An arginine on one of the target's strands does double duty at this site: its backbone pairs with a strand of the binder, and binder isoleucines rest against it. The target is a DUF6292 domain-containing protein from Actinoplanes, possibly just one domain of it, and the design is a 79-residue minibinder. The structures and binding effects described here, however plausible, are computed rather than measured.

Target sequence: MPEQERAGPAAHAGYIAAVAAALEASGIPVADWRADGRIPRDGWIPFDLVRQVRLHGWPVWDHDEAGIGWSEENGWHLFTVDDPAGRGIRTVEGLDLAVIAAPAAVARTVAGLAGLPLTGPAAQAALVGRGSEGRVADPFAGHRAEAVDPGFEEALLRYSGSRTKAR

Starting binder: MSEEDEVIGYQAVEDEEEFERLRERAAEIARRHNAILITIRGIPGYPPSLLVIKPPEGGSRDLSRHPFSFYARLRSRRL

Here is the predicted structure of the unmutated complex.
Amino acid sequence: MPEQERAGPAAHAGYIAAVAAALEASGIPVADWRADGRIPRDGWIPFDLVRQVRLHGWPVWDHDEAGIGWSEENGWHLFTVDDPAGRGIRTVEGLDLAVIAAPAAVARTVAGLAGLPLTGPAAQAALVGRGSEGRVADPFAGHRAEAVDPGFEEALLRYSGSRTKAR
Amino acid sequence: MSEEDEVIGYQAVEDEEEFERLRERAAEIARRHNAILITIRGIPGYPPSLLVIKPPEGGSRDLSRHPFSFYARLRSRRL
């Protein structure tokens, strides 16, 4: 019997993939996703700037690079690169989301940042998130990579096998 | 053969108006030193921050592929 409670270095891969799928289904094209098993575990979802939506002819991500990153300790953040003359200006902005926020909630937040109309999963998340139920406590705020937290691992593993594809 | 970034400057700034002003100055400093400016906001437990780093000569500094290395550097510089 395995005695290890920690799910392993790729345990978050299903979660990152589910978020990438929710973004795509919400009209936010993504170029890729990855989940890295370093400590702390992290993930990266670059937006697809070639397929990106344009509002009134303007790209919603007017940057050299843009995407969202995830860290098991710090949650979701928007990452942009503006490097018009090779000087390397980066922006990191934390998103107001639980560390293991529902993929649809992430998509809603990102759509809001982009000024996009809400569709698909993002629209569903907006309906659920109306103000009277807006008390959201993040049970995993302050999670540390060194800690063994079975609830955190279980939450990540709920996305194993990706549940975003329907038949 | 140092593999660590050189921290040129770090500034934690609570005031939003001052942050924007200092960001413009930090961008000028980064430009003059051929360095990277990282602006950091909205991270729980950390104030809005301006971080200017210069990667070691010949080193890879594609931070978009390792977005969390800046957190490690930020933590090691937090006072």

That arginine is target Arg90. Leu37, Thr39 and Arg41, on the binder's second strand, form backbone hydrogen bonds along target Arg90, Val92 and Gly94. A binder loop and the second helix cover the neighbouring surface, including target Asn74, His77 and Phe79. Each mutant is built on and compared with the baseline, the best design so far.

Thr39→Pro + Arg75→Ala makes predicted binding much weaker. Binder Thr39 pairs with target Arg90 and Val92, and Arg75 on the second helix forms a salt bridge with target Glu73. The mutant cannot be placed reliably on the target. Proline lacks the amide hydrogen needed for strand pairing, and alanine removes the charge, so either change could be responsible.

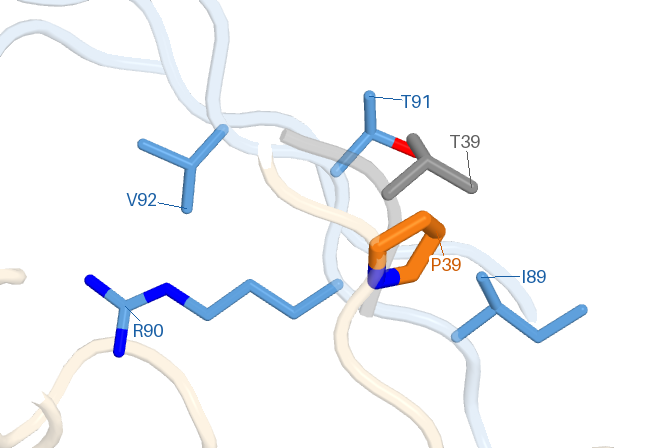
Thr39→Pro, with the old side chain gray, the new one orange, and target Ile89 through Val92 blue. In every panel, a dashed line is a polar contact in that particular model; the text goes by what most predictions agree on, which may be fewer bonds.

Versus the baseline, the Asn34→Asp mutant is predicted to be about as good a binder. Neither side chain makes a lasting target contact from this loop, so the added charge seems to have little to act on. The starting design stays.

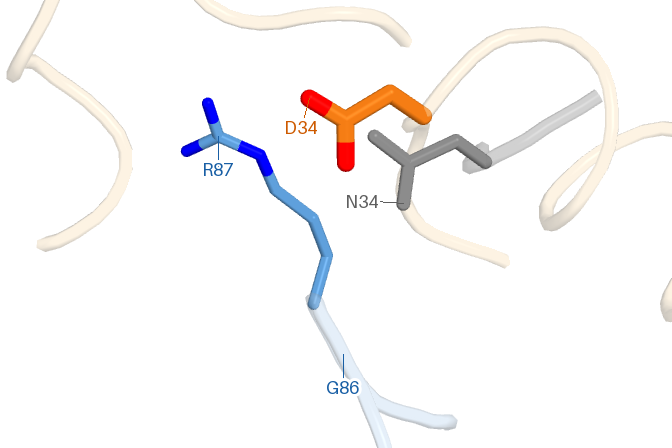
Asn34→Asp with target Gly86 and Arg87.

Here is the call for Arg41→Trp + Ser64→Ile: predicted binding is down. The tryptophan keeps the strand's backbone bonds and leans on target Glu93, while loop residue 64 trades target Phe79 for Arg90. The binder moves, and its Ile43 leaves target Asn74. The extra bulk may fit poorly, though the two changes cannot be judged separately.

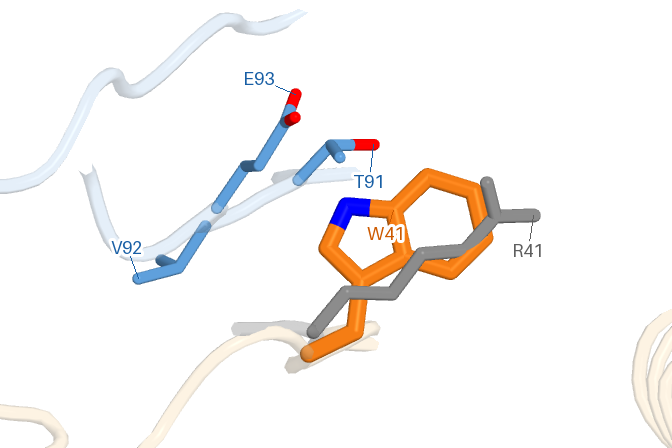
Arg41→Trp with target Thr91, Val92 and Glu93.

Leu37→Glu + Thr39→Val + His66→Glu makes no real difference to modelled binding. Both strand positions keep their backbone pairing, and the valine, a good strand former, adds contact with target Thr91. In the loop, residue 66 loses its hydrogen bond to target Arg38, while binder Arg65 gains a salt bridge to target Asp36. Gains and losses may cancel, and nothing is carried forward.

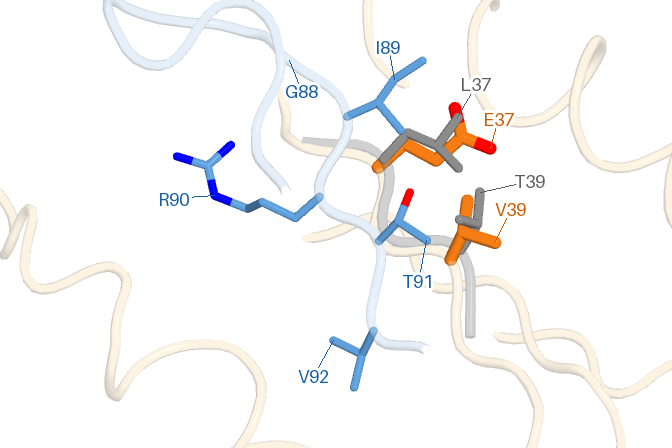
Leu37→Glu + Thr39→Val with target Gly88 through Val92.

Against the baseline, the His66→Arg mutant is expected to be the stronger binder. The arginine gives up the histidine's bond to target Arg38 and only grazes Arg90, so the benefit probably comes from the binder's new position. Binder Ile40 now meets target Val92, Ile43 meets Gly94, and Arg61 bonds to the backbone of Gly86, although Arg75 loses its salt bridge to target Glu73. This mutant becomes the baseline.

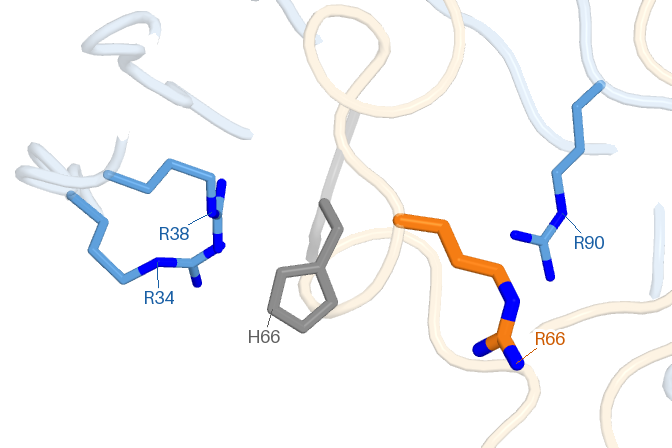
His66→Arg with target Arg34, Arg38 and Arg90.

For Asn34→Asp + Phe68→Leu, computed binding is down. Binder residue 34 loses a faint contact with target Arg87. On the second helix, Phe68 lies against target Asn74, His77 and Val92, whereas leucine meets Ser71 and His77. Binder Ile40 also leaves Val92, so poorer cover of that hydrophobic residue may contribute.

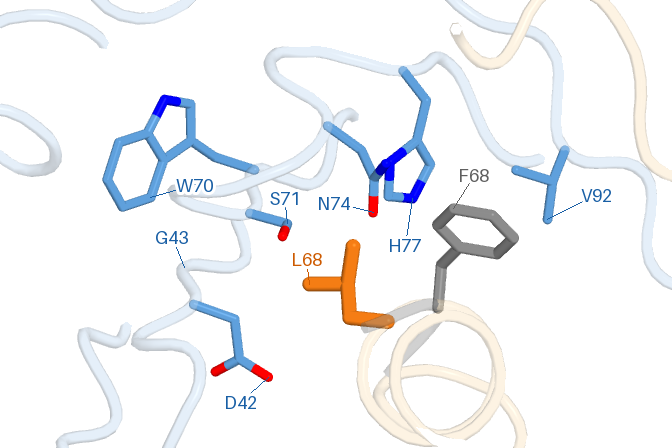
Phe68→Leu amid target residues including Ser71, Asn74, His77 and Val92.

Ile36→Val + Leu63→Phe weakens predicted binding. Strand residue 36 just brushes target Gly88 in either form. The visible difference is in the loop, where Leu63 nestles against target Val81 and Arg90 but phenylalanine only skims Arg90. The rigid ring may not fit the leucine's space, although neither change is isolated.

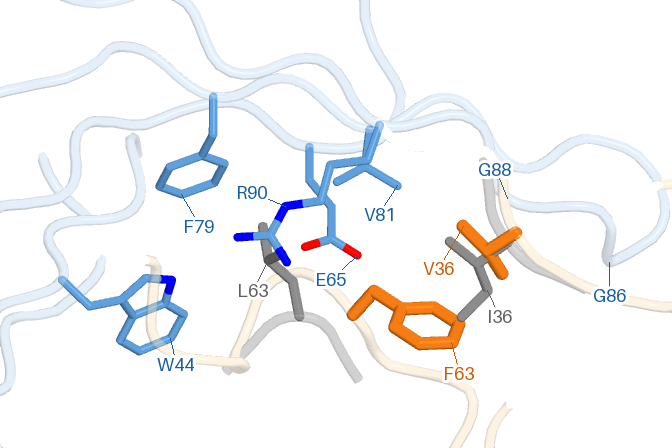
Ile36→Val + Leu63→Phe with target residues including Val81, Gly88 and Arg90.

Compared with the baseline, Phe68→Leu alone is predicted to give the weaker binder. Leucine still touches target His77 and Val92 but no longer reaches Asn74. In this arrangement of the interface, the broader aromatic ring seems to span the patch better, and the baseline keeps it.

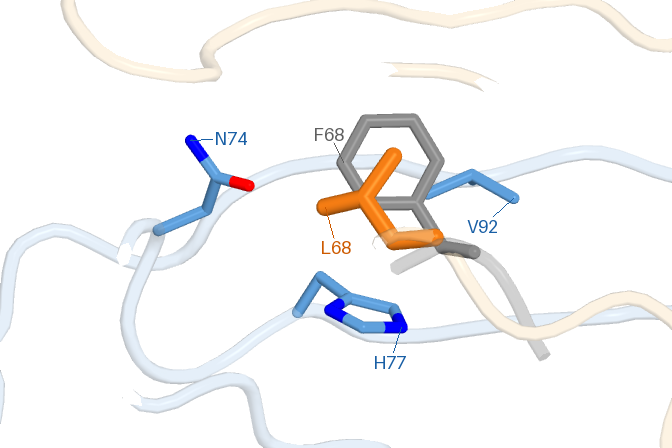
Phe68→Leu with target Asn74, His77 and Val92.

The call for Phe70→Pro is that modelled binding is sharply down. Binder Phe70 has no stable target contact, while proline touches target Val92. But the binder shifts, and its Phe68 comes away from target Asn74 and His77. Proline probably distorts the second helix, showing how a residue can matter without touching the target.

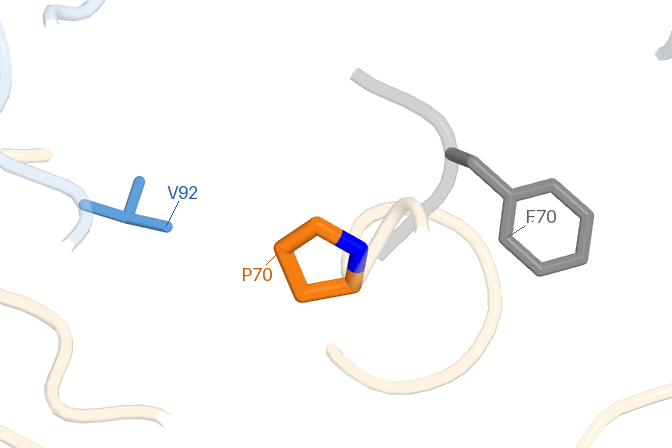
Phe70→Pro with target Val92, the old binder overlaid on the new pose.

Ile36→Ala + Leu37→Ala + Arg73→Glu makes computed binding weaker. Ala36 makes only light contact, as isoleucine does, and Ala37 retains its backbone bonds. On the second helix, binder Arg73 forms salt bridges with target Glu73 and Glu146, which vanish when its charge is reversed. The binder also moves, taking Ile40 off target Val92. Both the lost charge pairing and alanine's weaker preference for strands are plausible causes.

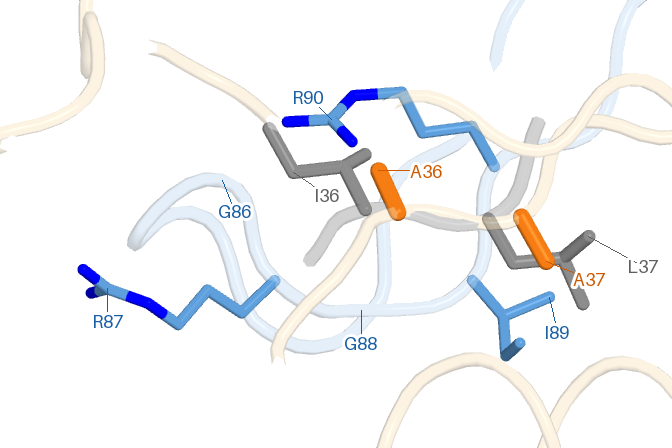
Ile36→Ala + Leu37→Ala with target Gly86 through Arg90.

Versus the baseline, the Gly9→Leu + Ala27→Val mutant is modelled as the stronger binder. Valine reaches from the first helix to target Ile89, a hydrophobic contact that alanine does not make. Residue 9, on the first strand, stays clear of the target, though replacing a flexible glycine could steady the fold. As the binder resettles, its Asn34 engages target Arg87 and its Asp62 forms a salt bridge with target Arg38. Either change may be the helpful one, and both enter the baseline.

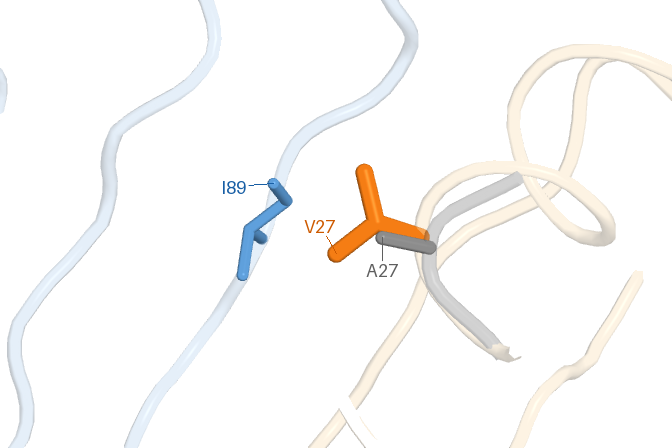
Ala27→Val with target Ile89.

Here is the call for Asn34→Asp + Ser60→Glu + Phe68→Leu: predicted binding is up. Loop residue 60, previously without a partner, now forms a salt bridge with target Arg90. Asp34 loosens its hold on target Arg87, and Leu68 gives up target Ser71 but keeps Asn74, His77 and Val92. Binder Pro67 also settles onto target Phe79. The new charge pair is a tempting explanation, but it is not isolated, and leucine now reaches the Asn74 it missed in the earlier backgrounds. All three changes are carried forward.

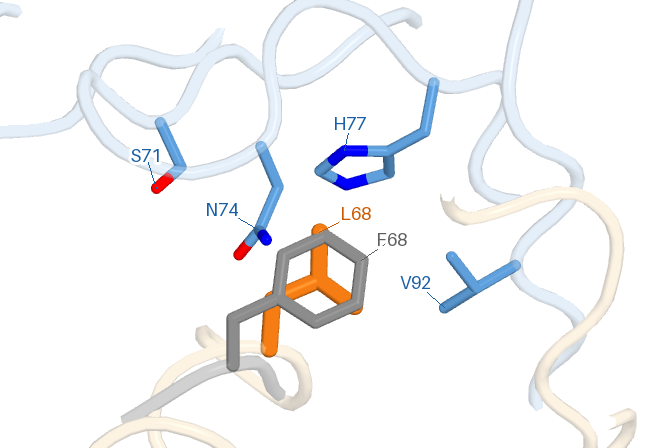
Phe68→Leu with target Ser71, Asn74, His77 and Val92.

Ile36→Tyr + Ile40→Val + Ala72→Met is expected to make binding far weaker. On the strand, tyrosine exchanges contact with target Arg90 for glancing touches on Arg87 and Gly88, while Val40 stays on Val92. On the second helix, Ala72 sits against target Pro40, but methionine only brushes target Asn74. The binder shifts and loses its loop salt bridges to target Arg38 and Glu65, perhaps because the larger side chains lack room.

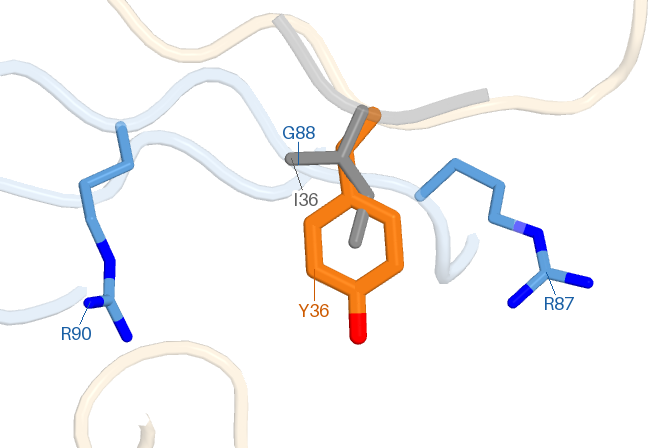
Ile36→Tyr with target Arg87, Gly88 and Arg90.

Next to the baseline, the Arg41→Leu mutant is predicted to be a much weaker binder. Leucine keeps the backbone bonds to target Val92 and Gly94 and still touches Glu93, so local contacts do not explain the drop. The binder does move, separating its Ile36 from Arg90 and its Ile40 from Val92. As the tryptophan mutant also fares poorly, a positive side chain may suit acidic Glu93 better than a hydrophobic one.

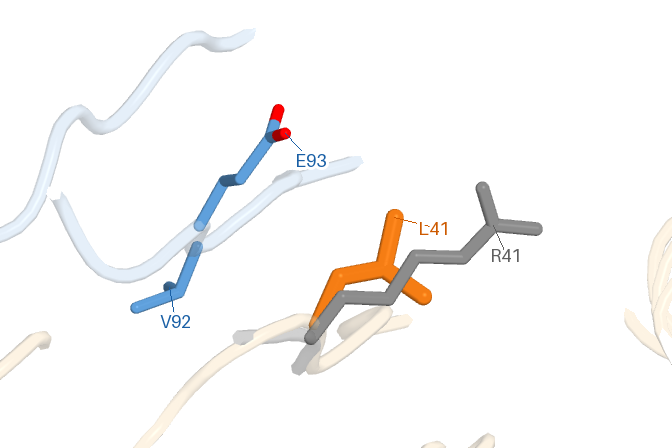
Arg41→Leu with target Val92 and Glu93.

For Ile40→Thr + Pro55→Val + Ala72→Leu, computed binding is steeply down. Threonine still meets target Val92, though with a more polar surface, and loop residue 55 has no settled contact either way. Like methionine, Leu72 leaves target Pro40 and only grazes Asn74, while the displaced binder loses its salt bridges to target Arg38 and Glu65. The repeat suggests that position 72 needs to be small, though it is never changed alone.

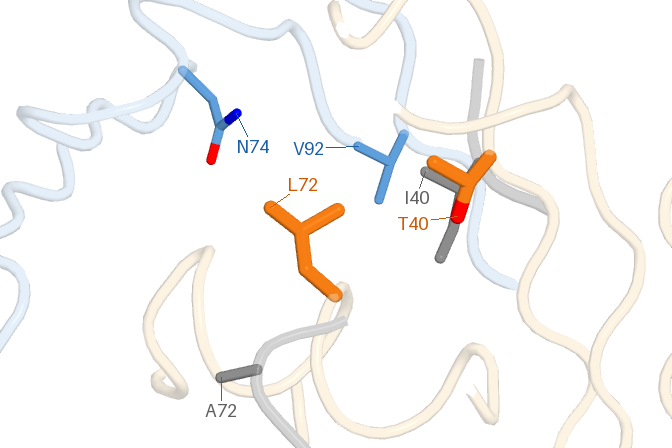
Ile40→Thr + Ala72→Leu with target Asn74 and Val92, the old binder overlaid on the new pose.

Arg65→Phe makes modelled binding much weaker. This loop arginine forms a salt bridge with target Glu65, whereas the ring lies against target Trp44, Gly69 and Phe79. The binder repositions, and its Asp62 parts from target Arg38. The new aromatic contacts apparently cannot repay the loop's lost charge pairs.

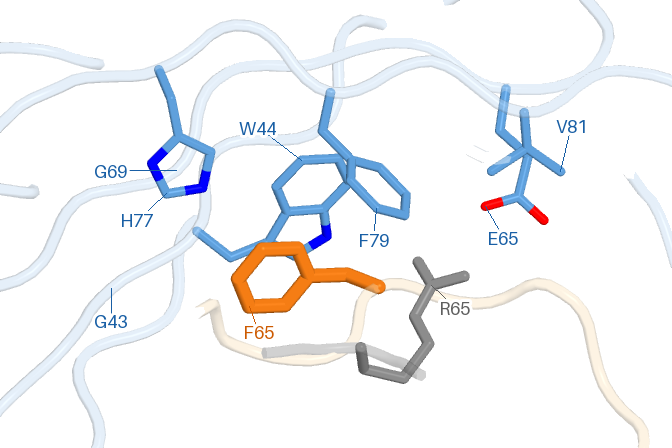
Arg65→Phe with target residues including Trp44, Glu65, Gly69 and Phe79.

Versus the baseline, the Glu60→Tyr mutant is expected to bind about equally well. Tyrosine replaces the salt bridge to target Arg90 with packing against Arg87. Binder Val27 regains target Ile89, while binder Arg65 loses target Glu65. Neither salt bridge therefore looks indispensable when other contacts compensate. The baseline keeps Glu60.

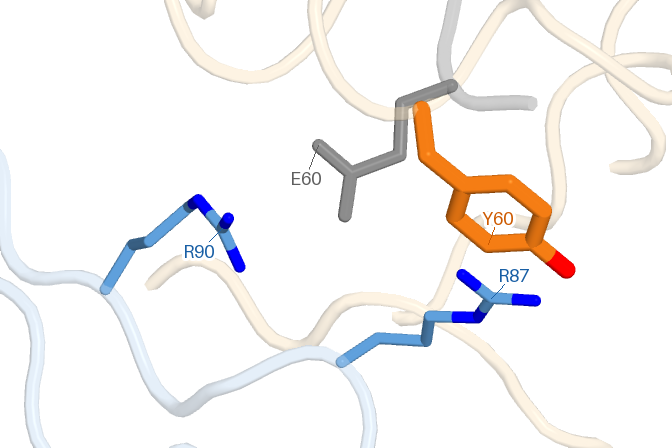
Glu60→Tyr with target Arg87 and Arg90.

The best design overall carries Gly9→Leu + Ala27→Val + Asn34→Asp + Ser60→Glu + His66→Arg + Phe68→Leu. It is predicted to bind far better than the starting design, and its interface is modelled with confidence.

Final binder: MSEEDEVILYQAVEDEEEFERLRERAVEIARRHDAILITIRGIPGYPPSLLVIKPPEGGERDLSRRPLSFYARLRSRRL

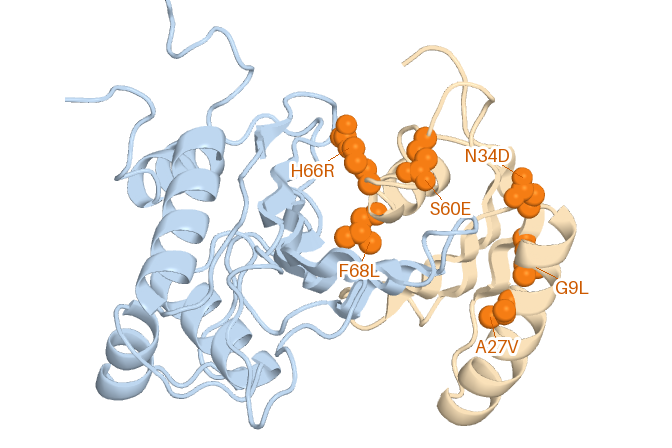
The final complex, with the target pale blue, the binder pale orange and the side chains that differ from the start as orange spheres.

The predictions favor a binder built around strand pairing, with positions 37, 39 and 41 bonded to the backbone of target Arg90, Val92 and Gly94. Isoleucines at 36, 38 and 40 supply the packing on Arg90 and Val92, and arginine is the preferred side chain at 41, beside target Glu93. Leu9 and Val27 are favored as a pair.

In the loop, the predictions favor charges that complement the target's: binder Asp62 with target Arg38, binder Arg65 with target Glu65, and binder Arg66 with target Asp42. Position 60 accepts glutamate or tyrosine. On the second helix, Pro67 covers target Phe79 and Val92, and position 68 calls for a hydrophobic side chain spanning target Asn74, His77 and Val92, with leucine's suitability depending on the surrounding design. A small residue at 72 seems to fit against target Pro40, and Arg75 pairs with target Glu73 and Glu146.

The changes to avoid, some seen only in combination, are proline at 39 or 70, hydrophobic replacements for Arg41 or Arg65, and added bulk at 36, 63 or 72. Against this target, a new local contact is predicted to be a poor trade when it costs the fit of the strand, loop and helix together.